The target is a zinc- or iron-chelating protein from Cytophagales.

Target sequence: MRQYLHHNDFGCISRCPSGCCLHLYFGNVALCLKADELTEWRRMTARLYQQHAPRLMDPAARCITIPSPVSCQAFVFTLEEVFLLHDLLMSANLLLEAELILAGGATQ

Starting nanobody, numbered sequentially along the chain: EVQLVESGGGLVQTGDSLRLSCAASGSTSSIFSMAWFRQAPGKQRELVARVLPLNITNYADFAKVRFTISRDTAKQTVYLQMSSLRPEDTAVYYCAVTKSLRQYWGQGTQVTVSS

This is the structural model for those sequences.
Amino acid sequence: MRQYLHHNDFGCISRCPSGCCLHLYFGNVALCLKADELTEWRRMTARLYQQHAPRLMDPAARCITIPSPVSCQAFVFTLEEVFLLHDLLMSANLLLEAELILAGGATQ
Amino acid sequence: EVQLVESGGGLVQTGDSLRLSCAASGSTSSIFSMAWFRQAPGKQRELVARVLPLNITNYADFAKVRFTISRDTAKQTVYLQMSSLRPEDTAVYYCAVTKSLRQYWGQGTQVTVSS
Repeated sequence: MRQYLHHNDFGCISRCPSGCCLHLYFGNVALCLKADELTEWRRMTARLYQQHAPRLMDPAARCITIPSPVSCQAFVFTLEEVFLLHDLLMSANLLLEAELILAGGATQ
Repeated sequence: EVQLVESGGGLVQTGDSLRLSCAASGSTSSIFSMAWFRQAPGKQRELVARVLPLNITNYADFAKVRFTISRDTAKQTVYLQMSSLRPEDTAVYYCAVTKSLRQYWGQGTQVTVSS
């Protein structure tokens, strides 16, 4: 059964039914992310937003690149897309952290 | 759908201050940016200032010293405080909002600065 963690206007993030990864859907992109990749993308998108937002005079410009897992390919986003992508990742991370706290409290 | 209502324009003298307001209504959840643009007669529309999430602001070079943009998120209202106004600031000032990769515009408010 697919468990949705969070969604916004441009995408959603959910658990894989087999439990091995998270499924991120964002615009035309679908990715499977493991926990360390979720952390990496969450931190990277936060950093990219903070770096570009003060300097980018056209936030609709499609000019912010994120490396793809496939060589010779990159994702290119606008500032708003980076913000919305970070929103999905941060909200999913908060829920997963809450679940770990609850599971850790029940480990006896 | 977002509707924008600008107010606060008018006729003022060189050196005066003026505060513009723009209230957003309708589907205002998840607004990404709120901004002010201006268009003087015979010129192209140009950015004055923009507010982005996490209180990040962008200013055009001409506005950096004399103008201040701010946002009241609870009211979904953006303000432009203009000081030391000059005749070259005479223009129609437009409020703009970006939400869900779409841009919405107000009807504009006239600012006229006499010498």

All structures and binding outcomes here are computed predictions, not measurements.

## Design 1: L52->H, S100->R

The binder's L52, in CDR2, packs against target A53 and L79, while S100, in CDR3, hydrogen-bonds to target D9. The calculation disfavors the pair. R100 forms a salt bridge with D9 and H52 reaches target P59, so these added contacts do not explain the setback.

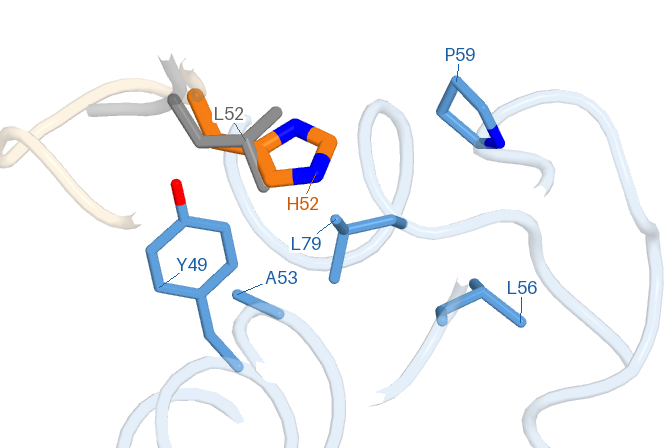
L52->H beside target Y49, A53, P59 and L79, with the old side chain gray, the new one orange and target residues blue. The close-ups each come from a single predicted structure, whose polar contacts are dashed; some don't hold up in repeat predictions, and the text doesn't count them.

## Design 2: F32->Y

F32 of CDR1 sits among target Y49, L79, E80 and F83. Adding a hydroxyl is strongly disfavored, and the binder can no longer be placed reliably. This largely nonpolar site may lack room for it.

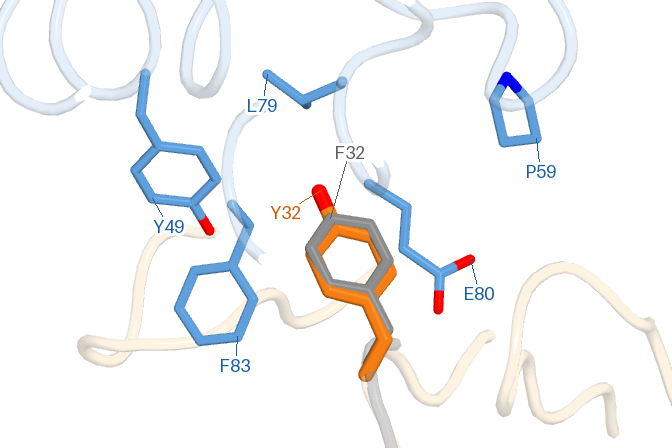
F32->Y among target Y49, L79, E80 and F83.

## Design 3: L52->F

The leucine against target A53 and L79 now changes alone. This is disfavored by the calculation. F52 also touches target P59, and the binder's N58 trades its hydrogen bonds to the target backbone at A53 and P54 for one at L56. A ring here probably crowds the neighboring loop.

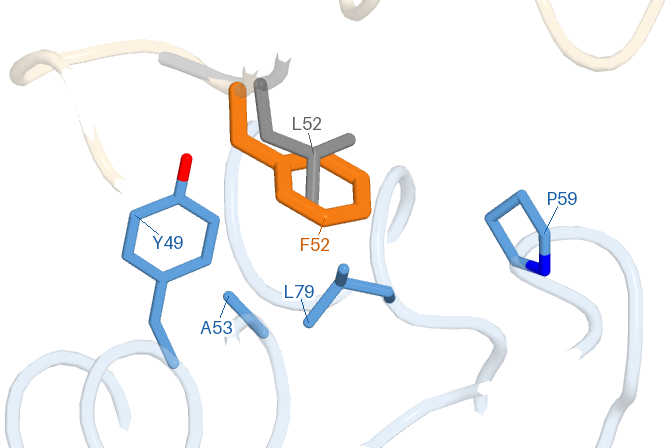
L52->F near target A53, P59 and L79.

## Design 4: L52->D, L54->Y

Both CDR2 leucines change: L52 touches target A53 and L79, and L54 touches target Y49. The calculation favors this design, which becomes the current lead. D52 hydrogen-bonds to Y49, while the binder's P53 loses its backbone bond to that residue. Y54 spans target Y49 and F83. A polar partner and broader aromatic packing plausibly suit this patch, though neither edit can take the credit alone.

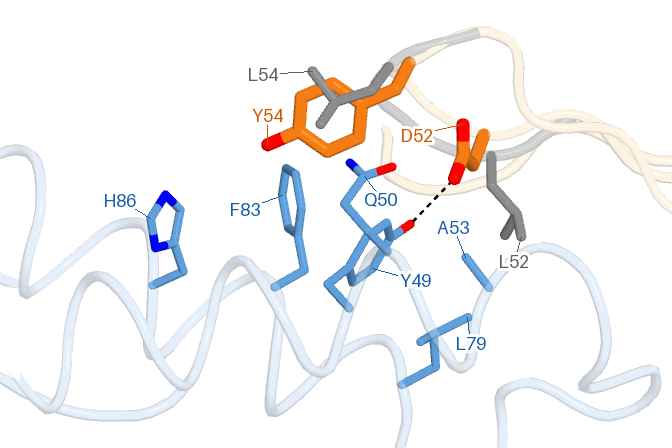
L52->D and L54->Y with target Y49, A53, L79 and F83.

## Design 5: Y54->F, T98->G

Y54 lies against target Y49 and F83, and T98 of CDR3 only grazes target E80. Together the edits are strongly disfavored. F54 keeps the same partners and G98 makes no lasting contact. Glycine might loosen the base of CDR3, but the contacts offer little explanation.

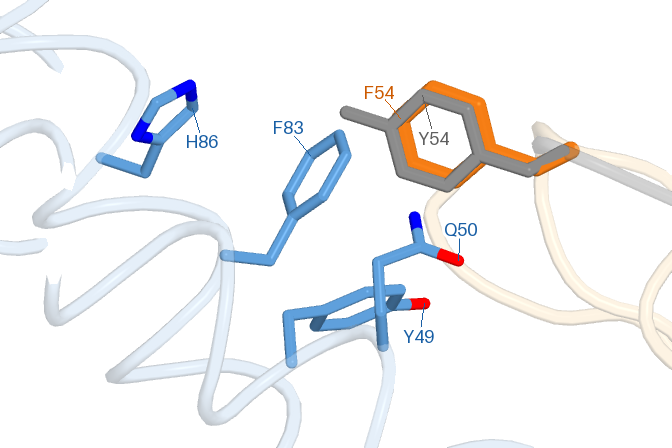
Y54->F beside target Y49 and F83.

## Design 6: T98->D

The threonine at the edge of target E80 becomes an acid. Favored by the calculation, this edit joins the current lead. That is surprising, since D98 and E80 are close and should repel. Elsewhere, the binder's framework L47 gains contact with target M57, and its L101 with target E81, so a small shift in seating may be responsible.

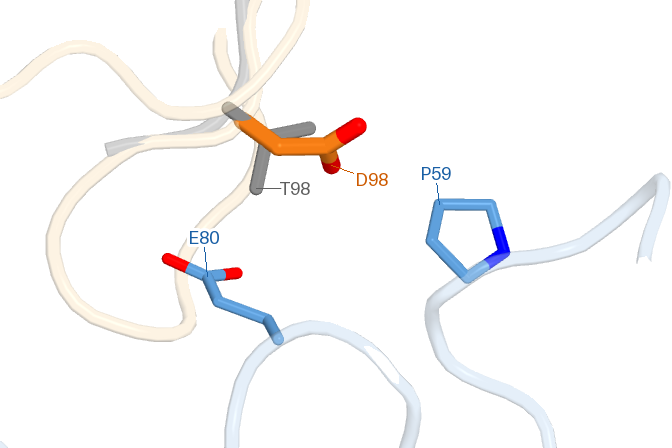
T98->D near target P59 and E80.

## Design 7: R50->K, Y54->F

R50 of CDR2 hydrogen-bonds to the backbone of target M57 and rests on P59, while Y54 covers target Y49 and F83. The calculation strongly disfavors the combination. F54 retains its contacts, but K50 bonds to the target's L56 backbone instead and leaves P59. Lysine lacks arginine's flat guanidinium group, which may matter, although the two edits are not separated.

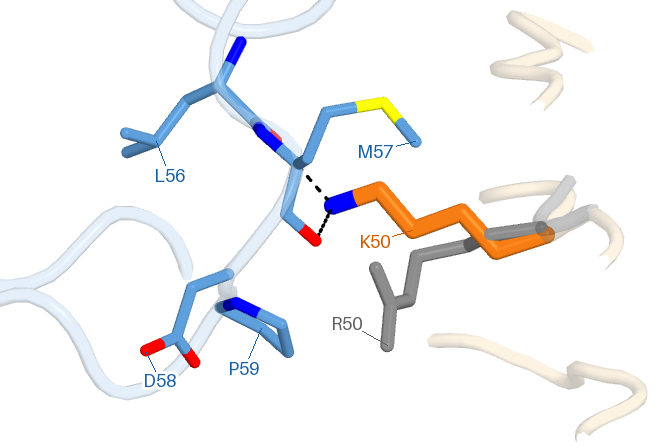
R50->K along target L56, M57, D58 and P59.

## Design 8: D52->L, Y54->G

D52 hydrogen-bonds to target Y49, and Y54 packs against Y49 and F83. The calculation has no real preference here, so the current lead stays. G54 makes no stable contact, but L52 returns to target A53 and L79, and the binder's P53 regains its packing and backbone bond with Y49. CDR2 seems to have an alternative way of holding this helix.

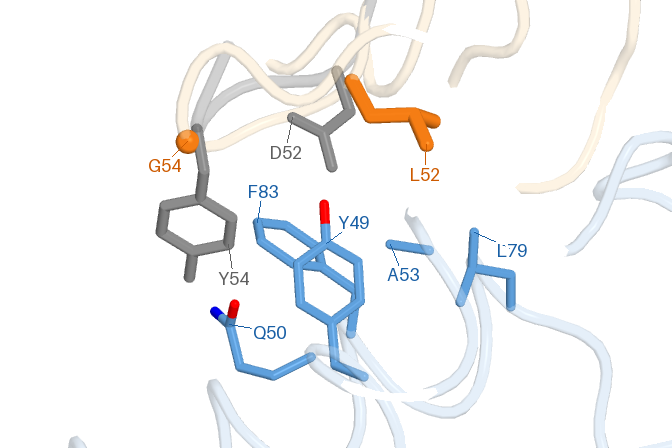
D52->L and Y54->G with target Y49, A53, L79 and F83.

## Design 9: P53->T, L101->F

The binder's P53 touches target F83, and L101 of CDR3 nestles against target F10, E80, E81 and L84. This pair is disfavored. Both replacements keep those partners, and F101 adds target D9. Losing proline's rigidity or overfilling the leucine's site could each account for the result.

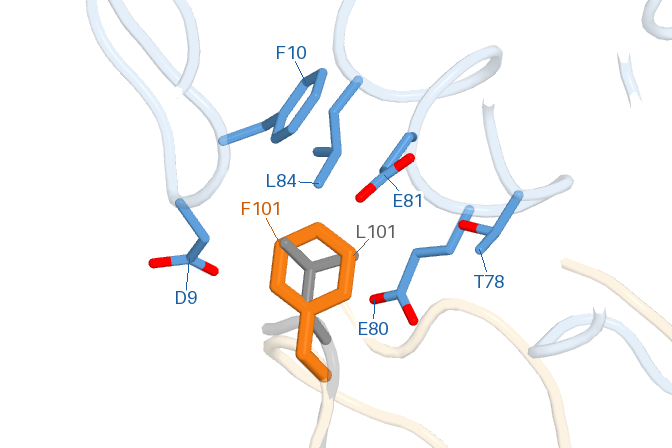
L101->F among target D9, F10, E80, E81 and L84.

## Design 10: S100->G, Q103->K

In CDR3, S100 hydrogen-bonds to target D9 and, through its backbone, to E80, while Q103 has no persistent partner. The calculation favors the pair, and both enter the current lead. G100 gives up D9 but keeps the E80 bond, and K103 stays clear of the target. Glycine may ease the turn, or lysine may complement the nearby acids from a distance; the contacts do not say which.

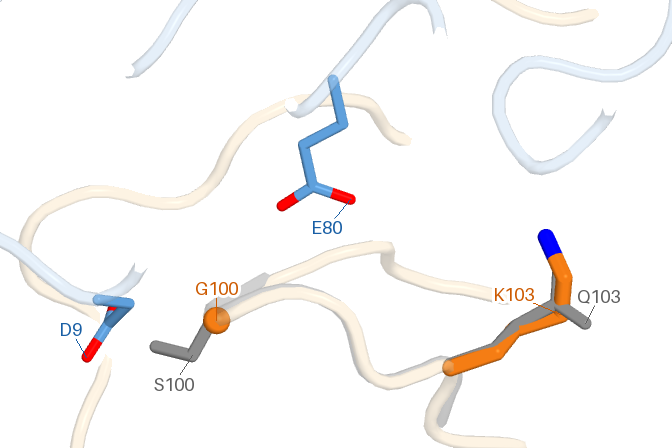
S100->G and Q103->K with target D9 and E80.

## Design 11: Y54->F, I56->V

Within CDR2, Y54 meets target Y49 and F83, and I56 meets target A53 and P54. Trimming both is strongly disfavored by the calculation. All those partners remain, so any cause is subtle, perhaps looser packing by valine combined with the missing hydroxyl.

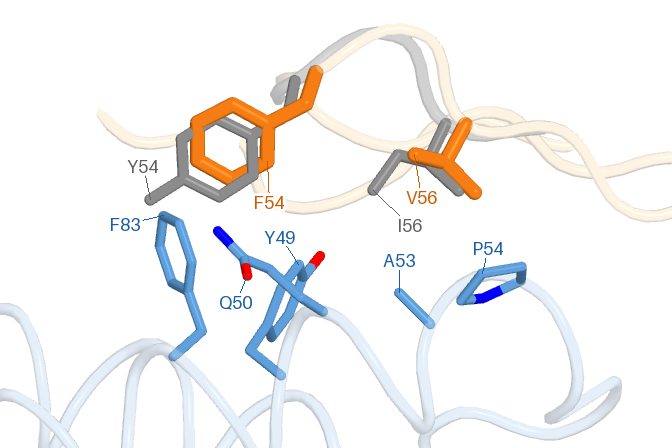
Y54->F and I56->V beside target Y49, A53, P54 and F83.

## Design 12: P53->Q, T57->Y

The binder's P53 leans on target F83, and its T57 just brushes target P54. The design comes out strongly disfavored. Q53 still touches F83, while Y57 finds no consistent partner. As in design 9, losing proline may unsettle CDR2, but again a second edit clouds the inference.

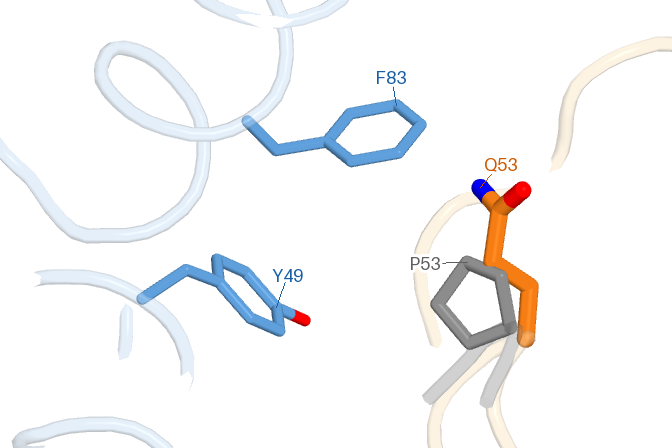
P53->Q near target Y49 and F83.

## Design 13: D52->L, N58->Y

D52 hydrogen-bonds to target Y49, and N58 of CDR2 to the target backbone at A53 and P54. The calculation strongly disfavors replacing them. Y58 lies along target R55, L56 and M57 without those bonds, L52 touches only A53, and the binder's Y54 loses target F83. Since leucine was tolerated in design 8, albeit alongside G54, losing the asparagine's amide is the likelier problem.

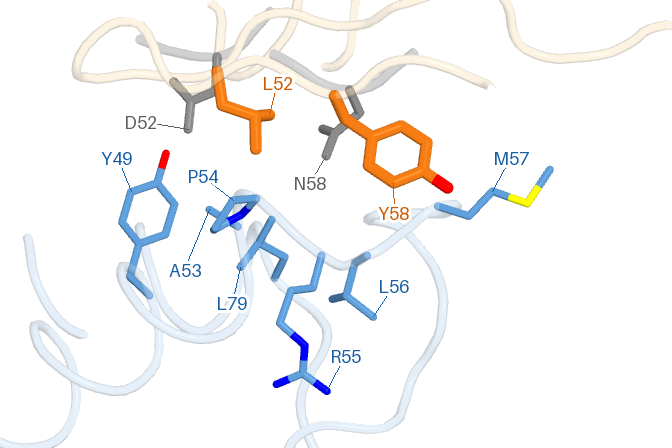
D52->L and N58->Y with target Y49, A53, P54, R55, L56 and M57.

## Design 14: Y54->F

The binder's tyrosine on target Y49 and F83 loses its hydroxyl, with nothing else changed. The edit is disfavored, though F54 keeps both partners. No hydrogen bond from the hydroxyl to the target appears, so the cause is unclear. This edit probably contributed to the larger setbacks in designs 5, 7 and 11.

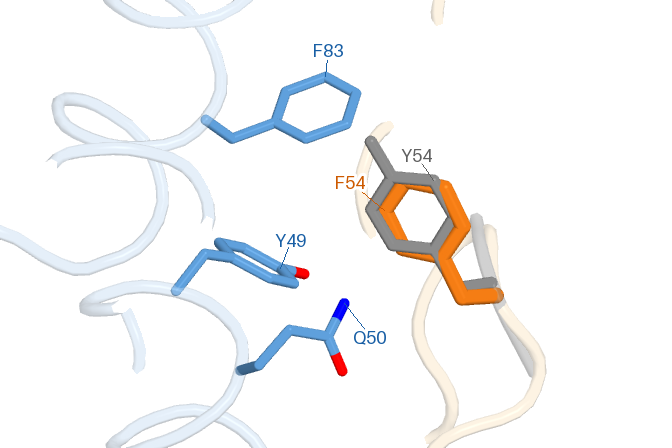
Y54->F with target Y49, Q50 and F83.

## Design 15: Y54->W

The same tyrosine, against target Y49 and F83, gives way to a larger ring. The calculation disfavors tryptophan. W54 extends to target Q50 and H86, so covering more surface is evidently not enough. With D52 present, tyrosine may simply offer the better balance of size and polarity.

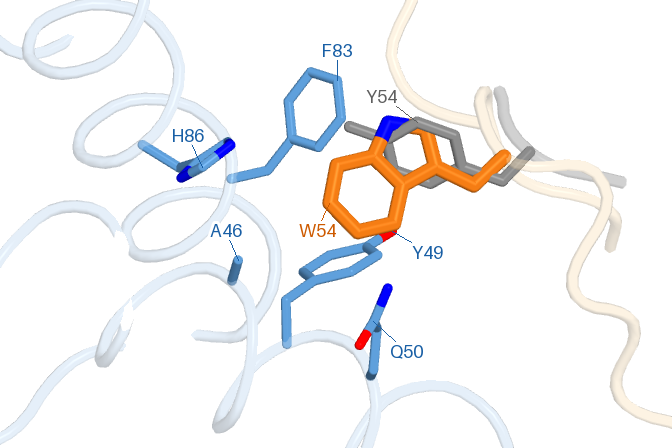
Y54->W beside target Y49, Q50, F83 and H86.

## Design 16: F32->W

The binder's F32 packs between target Y49, L79, E80 and F83. Enlarging it is strongly disfavored. W32 loses L79 and touches target P59 instead, while the binder's L101 loses target E81. Together with design 2, this suggests a site closely fitted to phenylalanine.

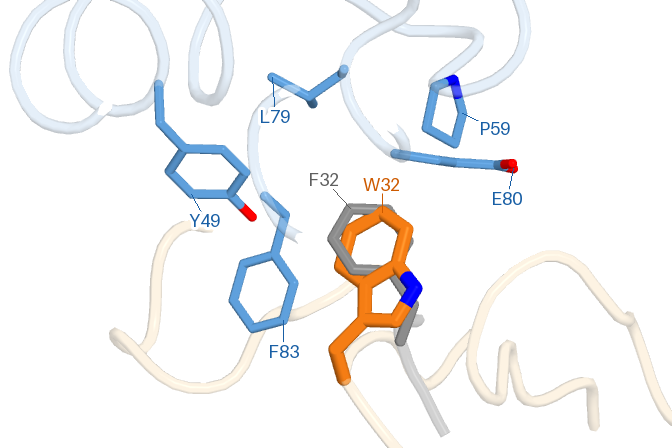
F32->W among target Y49, P59, L79, E80 and F83.

## What this target wants

The best overall is design 10, carrying L52->D, L54->Y, T98->D, S100->G and Q103->K. The calculation strongly favors it over the start and models its interface with confidence.

Final sequence: EVQLVESGGGLVQTGDSLRLSCAASGSTSSIFSMAWFRQAPGKQRELVARVDPYNITNYADFAKVRFTISRDTAKQTVYLQMSSLRPEDTAVYYCAVDKGLRKYWGQGTQVTVSS

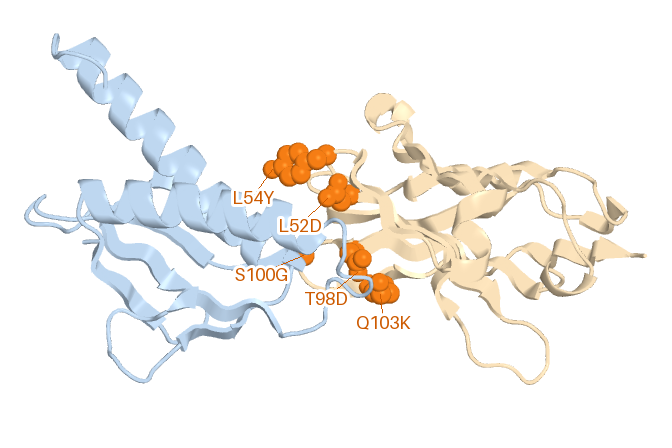
The final complex, with the target pale blue, the binder pale orange and side chains that differ from the start as orange spheres.

At the target's helical patch of Y49, L79, E80 and F83, the predictions favor phenylalanine at binder position 32, and nothing larger. Beside it they favor D52, which hydrogen-bonds to target Y49, paired with Y54, though L52 with G54 does about as well. Rings at 52 are disfavored, as are phenylalanine and tryptophan at 54.

Along the target's A53 to P59 stretch, the favored binder offers R50 and N58 as hydrogen-bond donors to the backbone, with L47 and I56 for nonpolar packing. Designs that replace R50, P53, I56 or N58 all fare worse, although each carries a second edit.

In CDR3, the predictions favor L101 against target F10, E80, E81 and L84, with backbone bonds from G100 and L101 to E80. A side-chain bond to target D9 appears dispensable. D98 is favored despite the neighboring like charge, and K103 comes with G100 without touching the target. Across this interface, the predictions favor snug side chains and preserved backbone hydrogen bonds over bulk that merely adds contacts.